Minibinder variants against a Nitrososphaerota methylase

The site posed a mixed chemical problem: a binder had to satisfy the backbone hydrogen bonds of an exposed strand edge, cover the nonpolar side chains on either side, and accommodate a rim rich in arginine and lysine. The target was a Nitrososphaerota methylase involved in ubiquinone/menaquinone biosynthesis, or possibly one domain of it.

Target sequence: MLVQHKEGHATARKFFNSYTAPSYDLVVRTTTFGRDAAWKRRILAEIGVRKKVLDLACGTGILAAMVDTKVNRRVTGLDLTFEYLQVARKKMSLASVQATAEAIPYRDGAFDAIVSSYLAKYVDARALAGECWRVLAPGGVAVFHDFTCPENLAMYGLWKLYFAILRIAGVFARSWKEVFCDLDRVICDSCWTDKLVEALQERGFSDIECKRYTLGTAGMVVARKP

Starting minibinder, 91 residues: SSDDDLDIIRLWPPDGDPDKPIVLTVLPPDDEDETVEYIFDMVEWLFKPPKFIIIVKKGGEVIAEITASNTDDIEELKEKVEEAIEKLFED

The predicted pose of the binder on its target:
């Protein structure tokens, strides 16, 4: 299928590969100071009792594992990087597919909910919104979470200092050097919340909400397919 | 290879453009009936080309290969897929 954001995909491959996959869970937990789990719980609150859930860019399966399958709910993982899916499979029995979120390999209306964490900054917002619209059943919900660039000047300064520290940590965590060196630029240049809200509106999603968390360092966009 | 220990289902259309193959690598769910449903949820997406191939691997070994088209009898295709998935879940 067509790739709309070659630069975003190249950055994603640079960050998510066989070298980062084994330590992903530890690095995400430590670098977010435990906030990753809290943000993911907010994602799950938005999907309610929906049964067929797609986890876009599921990675090692952290979000997918939080989906409760004991109430006849099904979670499907999708990720571009096969090595991340391998890590997830060793931790849990997750049905998954290696694919791009911009060309979701499922029939129209296959899912009741789409959840995503740490994807939106890498992809073309219109392509993403279009594919999410296509594979969601009517009444379905899409929830997108990612880092955001703080707007408050003092918080931005502290945030940049934090990334300077991460660059130094990259000397010792060599697999993560490129992530720690470039991630802040990728976050701020993406403008993903505004682009995604606009794309979701253009596609026809309703009840679109955009929320910010943790002093503007993370955000969530929720949209419903009428 | 990296997929030698995994049960994998690969689906791709044998399209006429050798420079743009579509290859899906699937890690199937635990349940036989759910696995069949999972495959058929993908098949409608694959029907852009008129033909496609399904390969089922168990522990790195190919245990079934199904060549199918969008003009095939869907019930006959379903039977072939069900037989292949039954083998996947055999001990």
């Amino acid at each position: 299928m067509l790739v709309q954001h070659k630069e975003g995909h190249a950055t994603a491959r640079k960050f998510f590969n066989s070298y980062t996959a084994p330590s992903y869970d530890l690095v995400v937990r430590t670098t977010t100071f435990g906030r990753d789990a809290a943000w993911k719980r907010r994602i799950l609150a938005e999907i309610g009792v929906r049964k067929k859930v797609l986890d876009l860019a599921c990675g090692t399966g952290i979000l997918a594992a939080m989906v409760d399958t004991k109430v006849n709910r099904r979670v499907t993982g999708l990720d571009l990087t096969f090595e991340y899916l391998q890590v997830a499979r060793k931790k849990m029995s997750l049905a998954s597919v290696q694919a791009t979120a911009e060309a979701i390999p499922y029939r129209d209306g296959a899912f009741d909910a789409i959840v995503s964490s740490y994807l939106a900054k890498y992809v073309d917002a219109r392509a993403l919104a279009g594919e999410c619209w296509r594979v969601l059943a009517p009444g379905g919900v899409a929830v997108f979470h990612d880092f955001t660039c703080p707007e408050n000047l003092a918080m931005y300064g502290l945030w940049k200092l934090y990334f300077a520290i991460l660059r130094i940590a990259g000397v010792f965590a060599r697999s993560w050097k490129e992530v720690f060196c470039d991630l802040d630029r990728v976050i701020c240049d993406s403008c993903w919340t505004d682009k995604l809200v606009e794309a979701l509106q253009e596609r026809g999603f309703s009840d679109i909400e955009c929320k910010r968390y943790t002093l503007g360092t993370a955000g969530m966009v929720v949209a419903r397919k009428p | 290879s990296s997929d030698d220990d995994l049960d994998i289902i690969r689906l791709w259309p044998p399209d006429g453009d050798p420079d743009k193959p579509i290859v899906l690598t699937v890690l199937p769910p635990d349940d036989e009936d759910e696995t069949v449903e999972y495959i058929f949820d993908m098949v409608e997406w694959l029907f852009k080309p008129p033909k496609f191939i399904i390969i089922v691997k168990k522990g790195g070994e190919v245990i079934a290969e199904i060549t199918a088209s969008n003009t095939d009898d869907i019930e006959e295709l379903k039977e072939k897929v069900e037989e292949a998935i039954e083998k996947l879940f055999e001990d």

All structures and outcomes here were computed predictions, and none was tested by experiment.

In the starting model, the binder's second strand paired with the target's Ser96 and Gln98, while its first helix lay across the target from Arg74 to Tyr106 and Arg107. Each candidate carried one substitution in the baseline, meaning the best binder up to that point.

Candidate 1. With Leu27→Trp, the binder was predicted to grip the target about the same. Leucine, in the second strand, had rested against the target's Phe82 and Leu85 and shared a backbone hydrogen bond with its Ser96. Tryptophan kept all of this and added packing against the target's Arg89 and Ser96. The larger ring apparently fitted without net benefit, so the starting design remained the baseline.

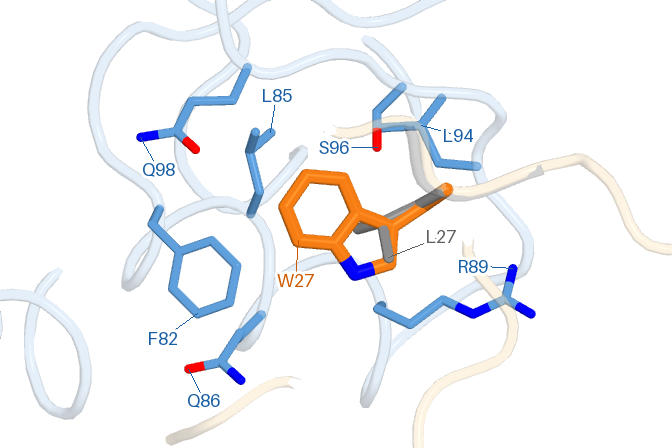
Leu27→Trp, with the old side chain in gray, the new one in orange, and target residues including Phe82, Leu85, Arg89 and Ser96 in blue. Here and below, any dashes link polar atoms that lie close in one sampled model; the text goes by what most predictions agree on, which may be fewer bonds.

Candidate 2. When Tyr38→Asn was applied, predicted binding went up. Tyrosine, in the first helix, had leaned on the target's Ala95. Asparagine instead hydrogen-bonded to the target's Thr76 and Tyr106 and lay against the latter, while the binder's Asp41 gained a salt bridge to target Lys52. A short amide probably suited these hydroxyl-bearing neighbours better than a bulky ring did. Asn38 was carried forward.

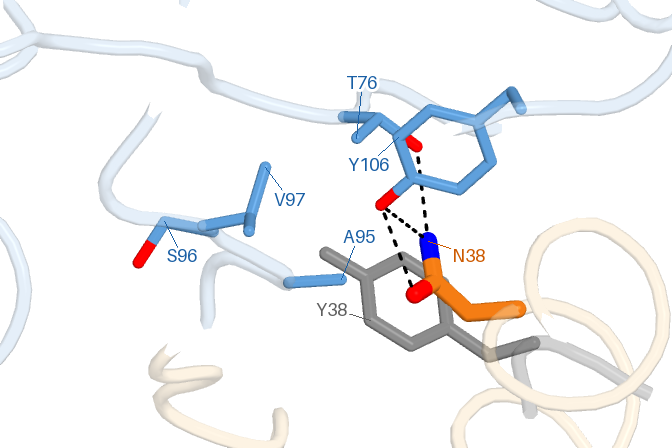
Tyr38→Asn beside the target's Thr76, Ala95 and Tyr106.

Candidate 3. Note on Leu27→Gly: computed binding went down. Leucine had covered the target's Phe82, Leu85 and, in this baseline, Arg89, whereas glycine held no lasting contact. The binder shifted, losing its backbone hydrogen bonds to the target's Ser96 and Gln98. Removing the side chain and freeing the backbone likely loosened the whole strand. Leu27 stayed.

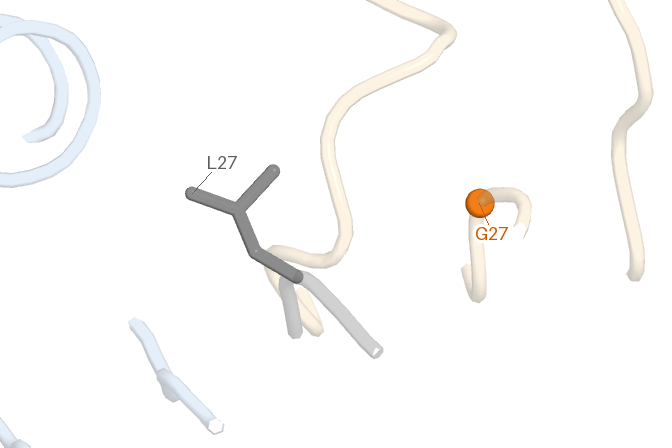
Leu27→Gly, with the old binder laid onto the new pose and no target residue near enough to draw.

Candidate 4. Pro29→Asp yielded a binder predicted to grip the target far less firmly than the baseline. Proline, in the loop after the second strand, had sat against the target's Ala95. The variant could not be placed reliably, so its contacts were unknown. Proline's ring restricts the backbone, and losing that restraint may have unsettled the loop. The substitution was dropped.

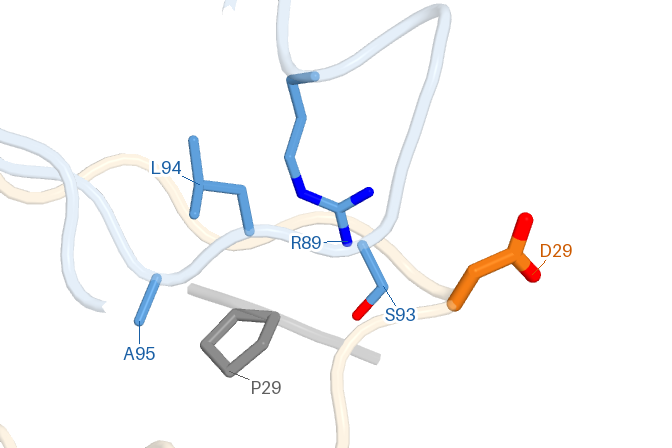
Pro29→Asp laid onto the earlier design's pose, near the target's Arg89, Ser93, Leu94 and Ala95.

Candidate 5. Asn38→Phe rendered the binder less potent than the baseline in the prediction. No dependable binding arrangement emerged. A phenyl ring cannot make asparagine's hydrogen bonds to the target's Thr76 and Tyr106, and since tyrosine had also ranked below asparagine, aromatic bulk seemed a poorer match here. Asn38 was retained.

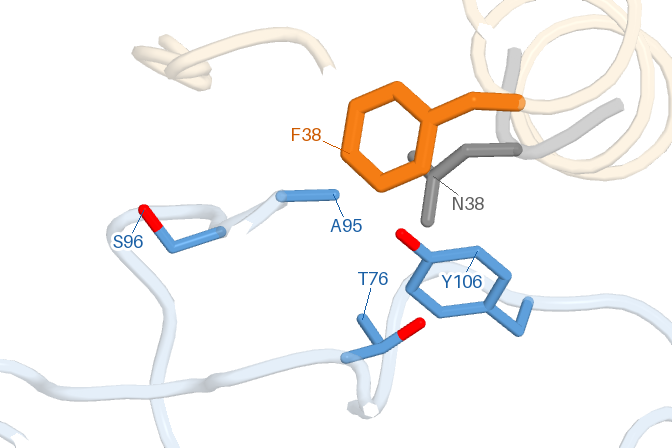
Asn38→Phe with the target's Thr76, Ala95, Ser96 and Tyr106.

Candidate 6. With Met42→Trp, the modelled binder gripped the target far worse. Methionine, in the first helix, had nestled against the target's Pro105 and Tyr106, but the variant's position on the target was uncertain. A flexible chain could plausibly adapt to a space that a rigid indole could not. The baseline kept Met42.

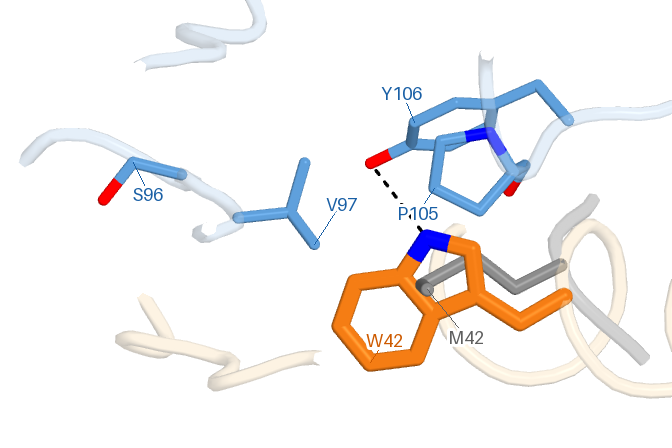
Met42→Trp beside the target's Val97, Pro105 and Tyr106.

Candidate 7. When Pro49→Met was applied, predicted binding rose sharply. Neither residue at this loop position kept in contact with the target. Elsewhere, the binder's Asn38 gained packing against target Ala95, and its Lys48 came close to target Arg134, a pairing of like charges that would ordinarily repel. These contacts did not explain so large a gain, which may have arisen within the binder's own fold. Met49 joined Asn38 in the baseline.

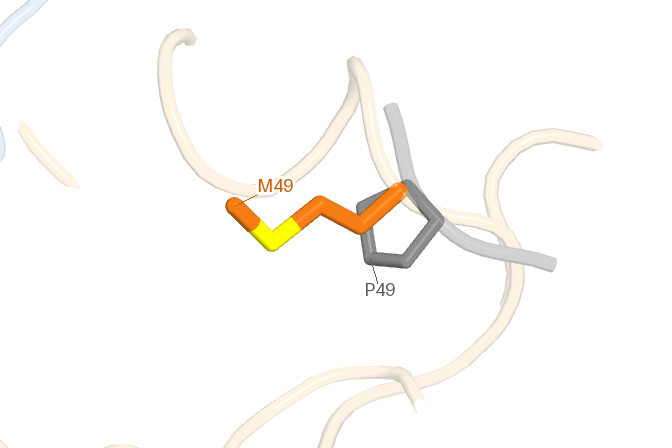
Pro49→Met, with no target residue close enough to draw.

Candidate 8. Note on Leu6→Ile: computed binding stayed about level. Leucine, in the first strand, had touched the target's Phe82 and Gln86. Isoleucine made no persistent contact, and the binder's Asp3 also came away from that phenylalanine. These peripheral contacts seemed to contribute little, and the baseline was unchanged.

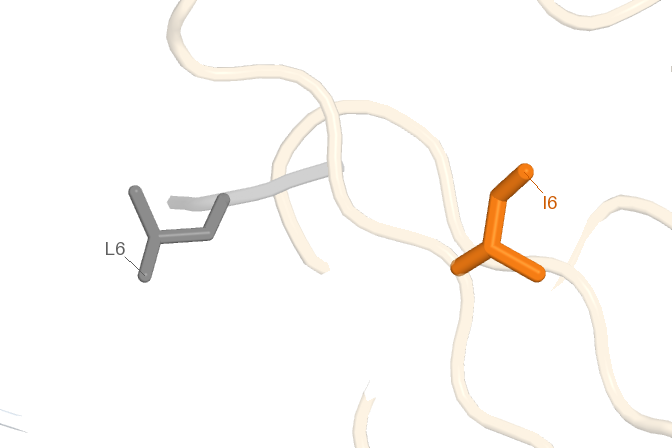
Leu6→Ile, with the old binder overlaid on the new pose and no target residue within drawing range.

Candidate 9. Asp3→Ser yielded a binder expected to grip the target about as firmly as the baseline. Both residues, in the loop at the binder's amino terminus, lay against the target's Phe82. The negative charge therefore appeared unnecessary for that contact. Serine was not adopted.

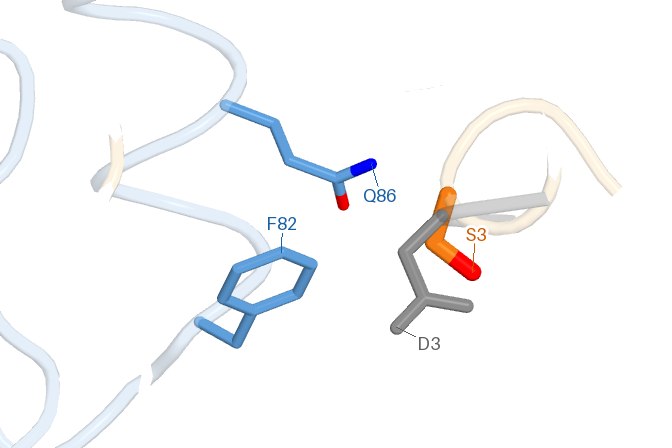
Asp3→Ser near the target's Phe82 and Gln86.

Candidate 10. Glu34→Gln left the binder's predicted potency roughly equal to the baseline's. Glutamate, in the first helix, had both packed against the target's Arg74 and formed a salt bridge with it. Glutamine preserved only the packing, and the binder's Asn38 lost touch with target Ala95. The salt bridge may have been worth little because water competes for surface charges. Glu34 remained.

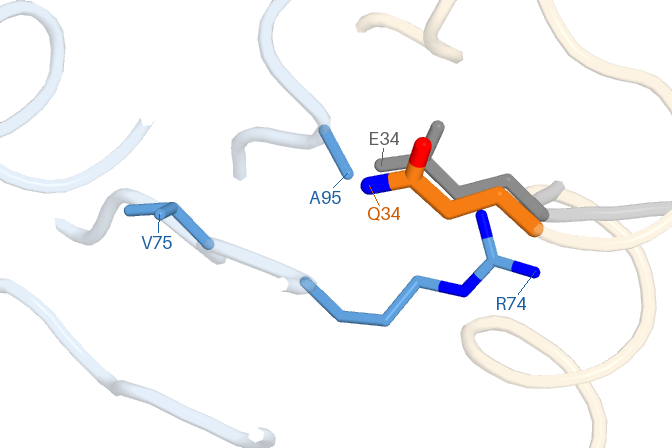
Glu34→Gln with the target's Arg74, Val75 and Ala95.

Candidate 11. With Pro29→Arg, the binder was predicted to grip the target worse. In place of proline's contact with target Ala95, arginine hydrogen-bonded to the backbone of the target's Arg89 and Met92 and lay against its Ser93. The pose moved: the binder's Val23 now paired with target Gln98, while its Leu6 and Thr25 left target Phe82. The new bonds apparently did not repay the displacement of the strand, and proline was kept.

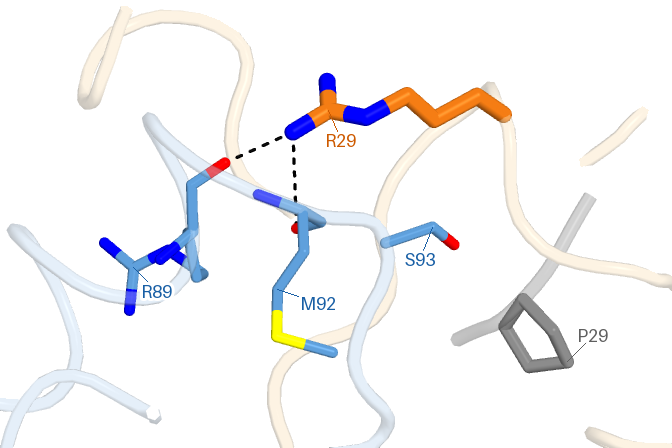
Pro29→Arg, with the old binder laid onto the new pose, beside the target's Arg89, Met92 and Ser93.

Candidate 12. When Pro29→Phe was applied, modelled binding went down. Phenylalanine only grazed the target's Ser93 and did not take over proline's place against Ala95. The binder also lost packing from Leu6 to target Phe82 and from Leu27 to target Arg89, along with Glu34's salt bridge. Nonpolar character alone seemed insufficient in this loop, so the baseline stood.

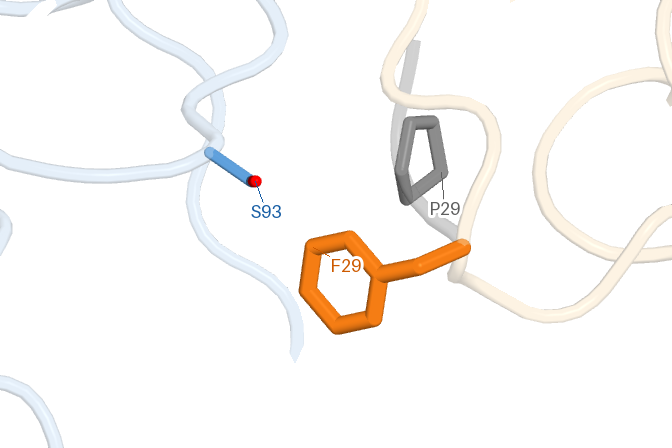
Pro29→Phe near the target's Ser93, with the old binder overlaid on the new pose.

Candidate 13. Note on Pro29→Thr: predicted binding fell. Threonine preserved the contact with target Ala95, yet the binder's Leu27 came off the target's Phe82 and Arg89, and its Asn38 lost the hydrogen bond to target Thr76. New packing by the binder's Ile8 and Met42 did not appear to compensate. Acidic, basic, aromatic and small polar replacements had all ranked lower, suggesting that proline's backbone restraint positioned its neighbours. Pro29 stayed.

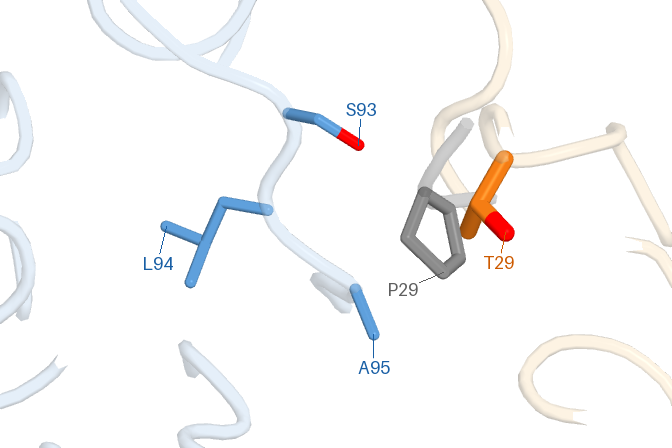
Pro29→Thr beside the target's Ser93, Leu94 and Ala95.

Candidate 14. Asp7→Ile yielded a binder predicted to grip the target far more firmly than the baseline. This first-strand position had no stable target contact before or after. However, the binder's Asp3 left target Phe82, its Asp3 and Asp5 gained backbone hydrogen bonds to target Arg89, and its Pro29 reached target Leu94. Isoleucine favors strand geometry much more than aspartate does, so it may have helped indirectly by ordering this part of the binder. Ile7 was carried forward.

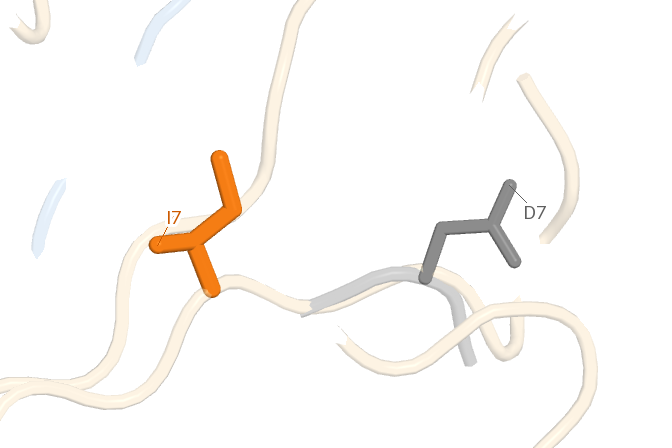
Asp7→Ile, with the old binder laid onto the new pose and no target residue near enough to show.

Candidate 15. Leu27→Phe left the binder about as potent as the baseline in the prediction. Phenylalanine kept leucine's backbone hydrogen bond and its contacts with the target's Phe82, Leu85 and Arg89, and also lay against Gln86 and Ser96. Meanwhile, the binder's Leu6 lost target Phe82 and its Pro29 lost target Leu94. As with tryptophan, a larger side chain seemed to offer no advantage, and Leu27 was retained.

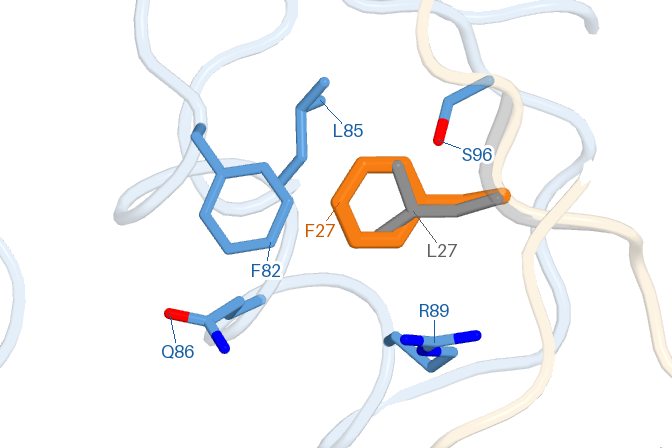
Leu27→Phe among the target's Phe82, Leu85, Gln86, Arg89 and Ser96.

The best design of the series was candidate 14, which combined Tyr38→Asn, Pro49→Met and Asp7→Ile. Its predicted binding ranked far above that of the start, and its interface was modelled with confidence.

Final sequence: SSDDDLIIIRLWPPDGDPDKPIVLTVLPPDDEDETVENIFDMVEWLFKMPKFIIIVKKGGEVIAEITASNTDDIEELKEKVEEAIEKLFED

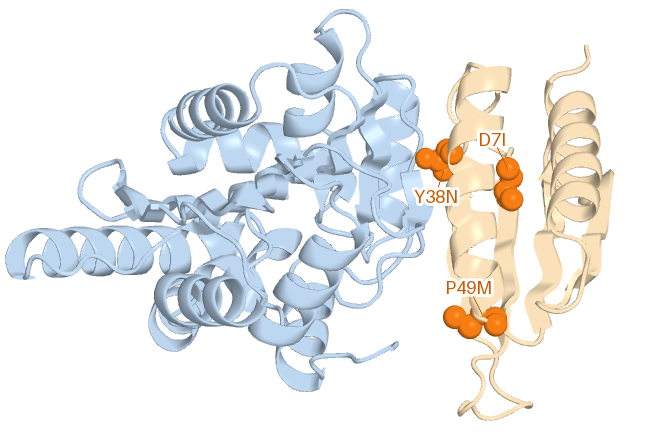
The whole final complex, with the target in pale blue, the binder in pale orange, and side chains that differ from the start as orange spheres.

Overall, the predictions favored a binder strand paired through Thr25 and Leu27 with the target's Gln98 and Ser96. Binder position 27 called for a substantial nonpolar side chain over the target's Phe82 and Leu85, with leucine, phenylalanine and tryptophan serving about equally. Proline was preferred at binder position 29, a compact hydrogen-bonding amide at 38 facing the target's Thr76 and Tyr106, and methionine over tryptophan at 42 against the target's Pro105 and Tyr106.

Acidic binder residues met the target's basic rim, although Glu34's charge appeared dispensable and those of Glu37 and Asp41 went untested. The largest predicted gains came from the binder's Ile7 and Met49, both without direct target contact, so positions behind the interface also deserved attention. The choices to avoid in the binder were glycine at 27, any tested replacement for proline at 29, aromatic rings at 38 and tryptophan at 42.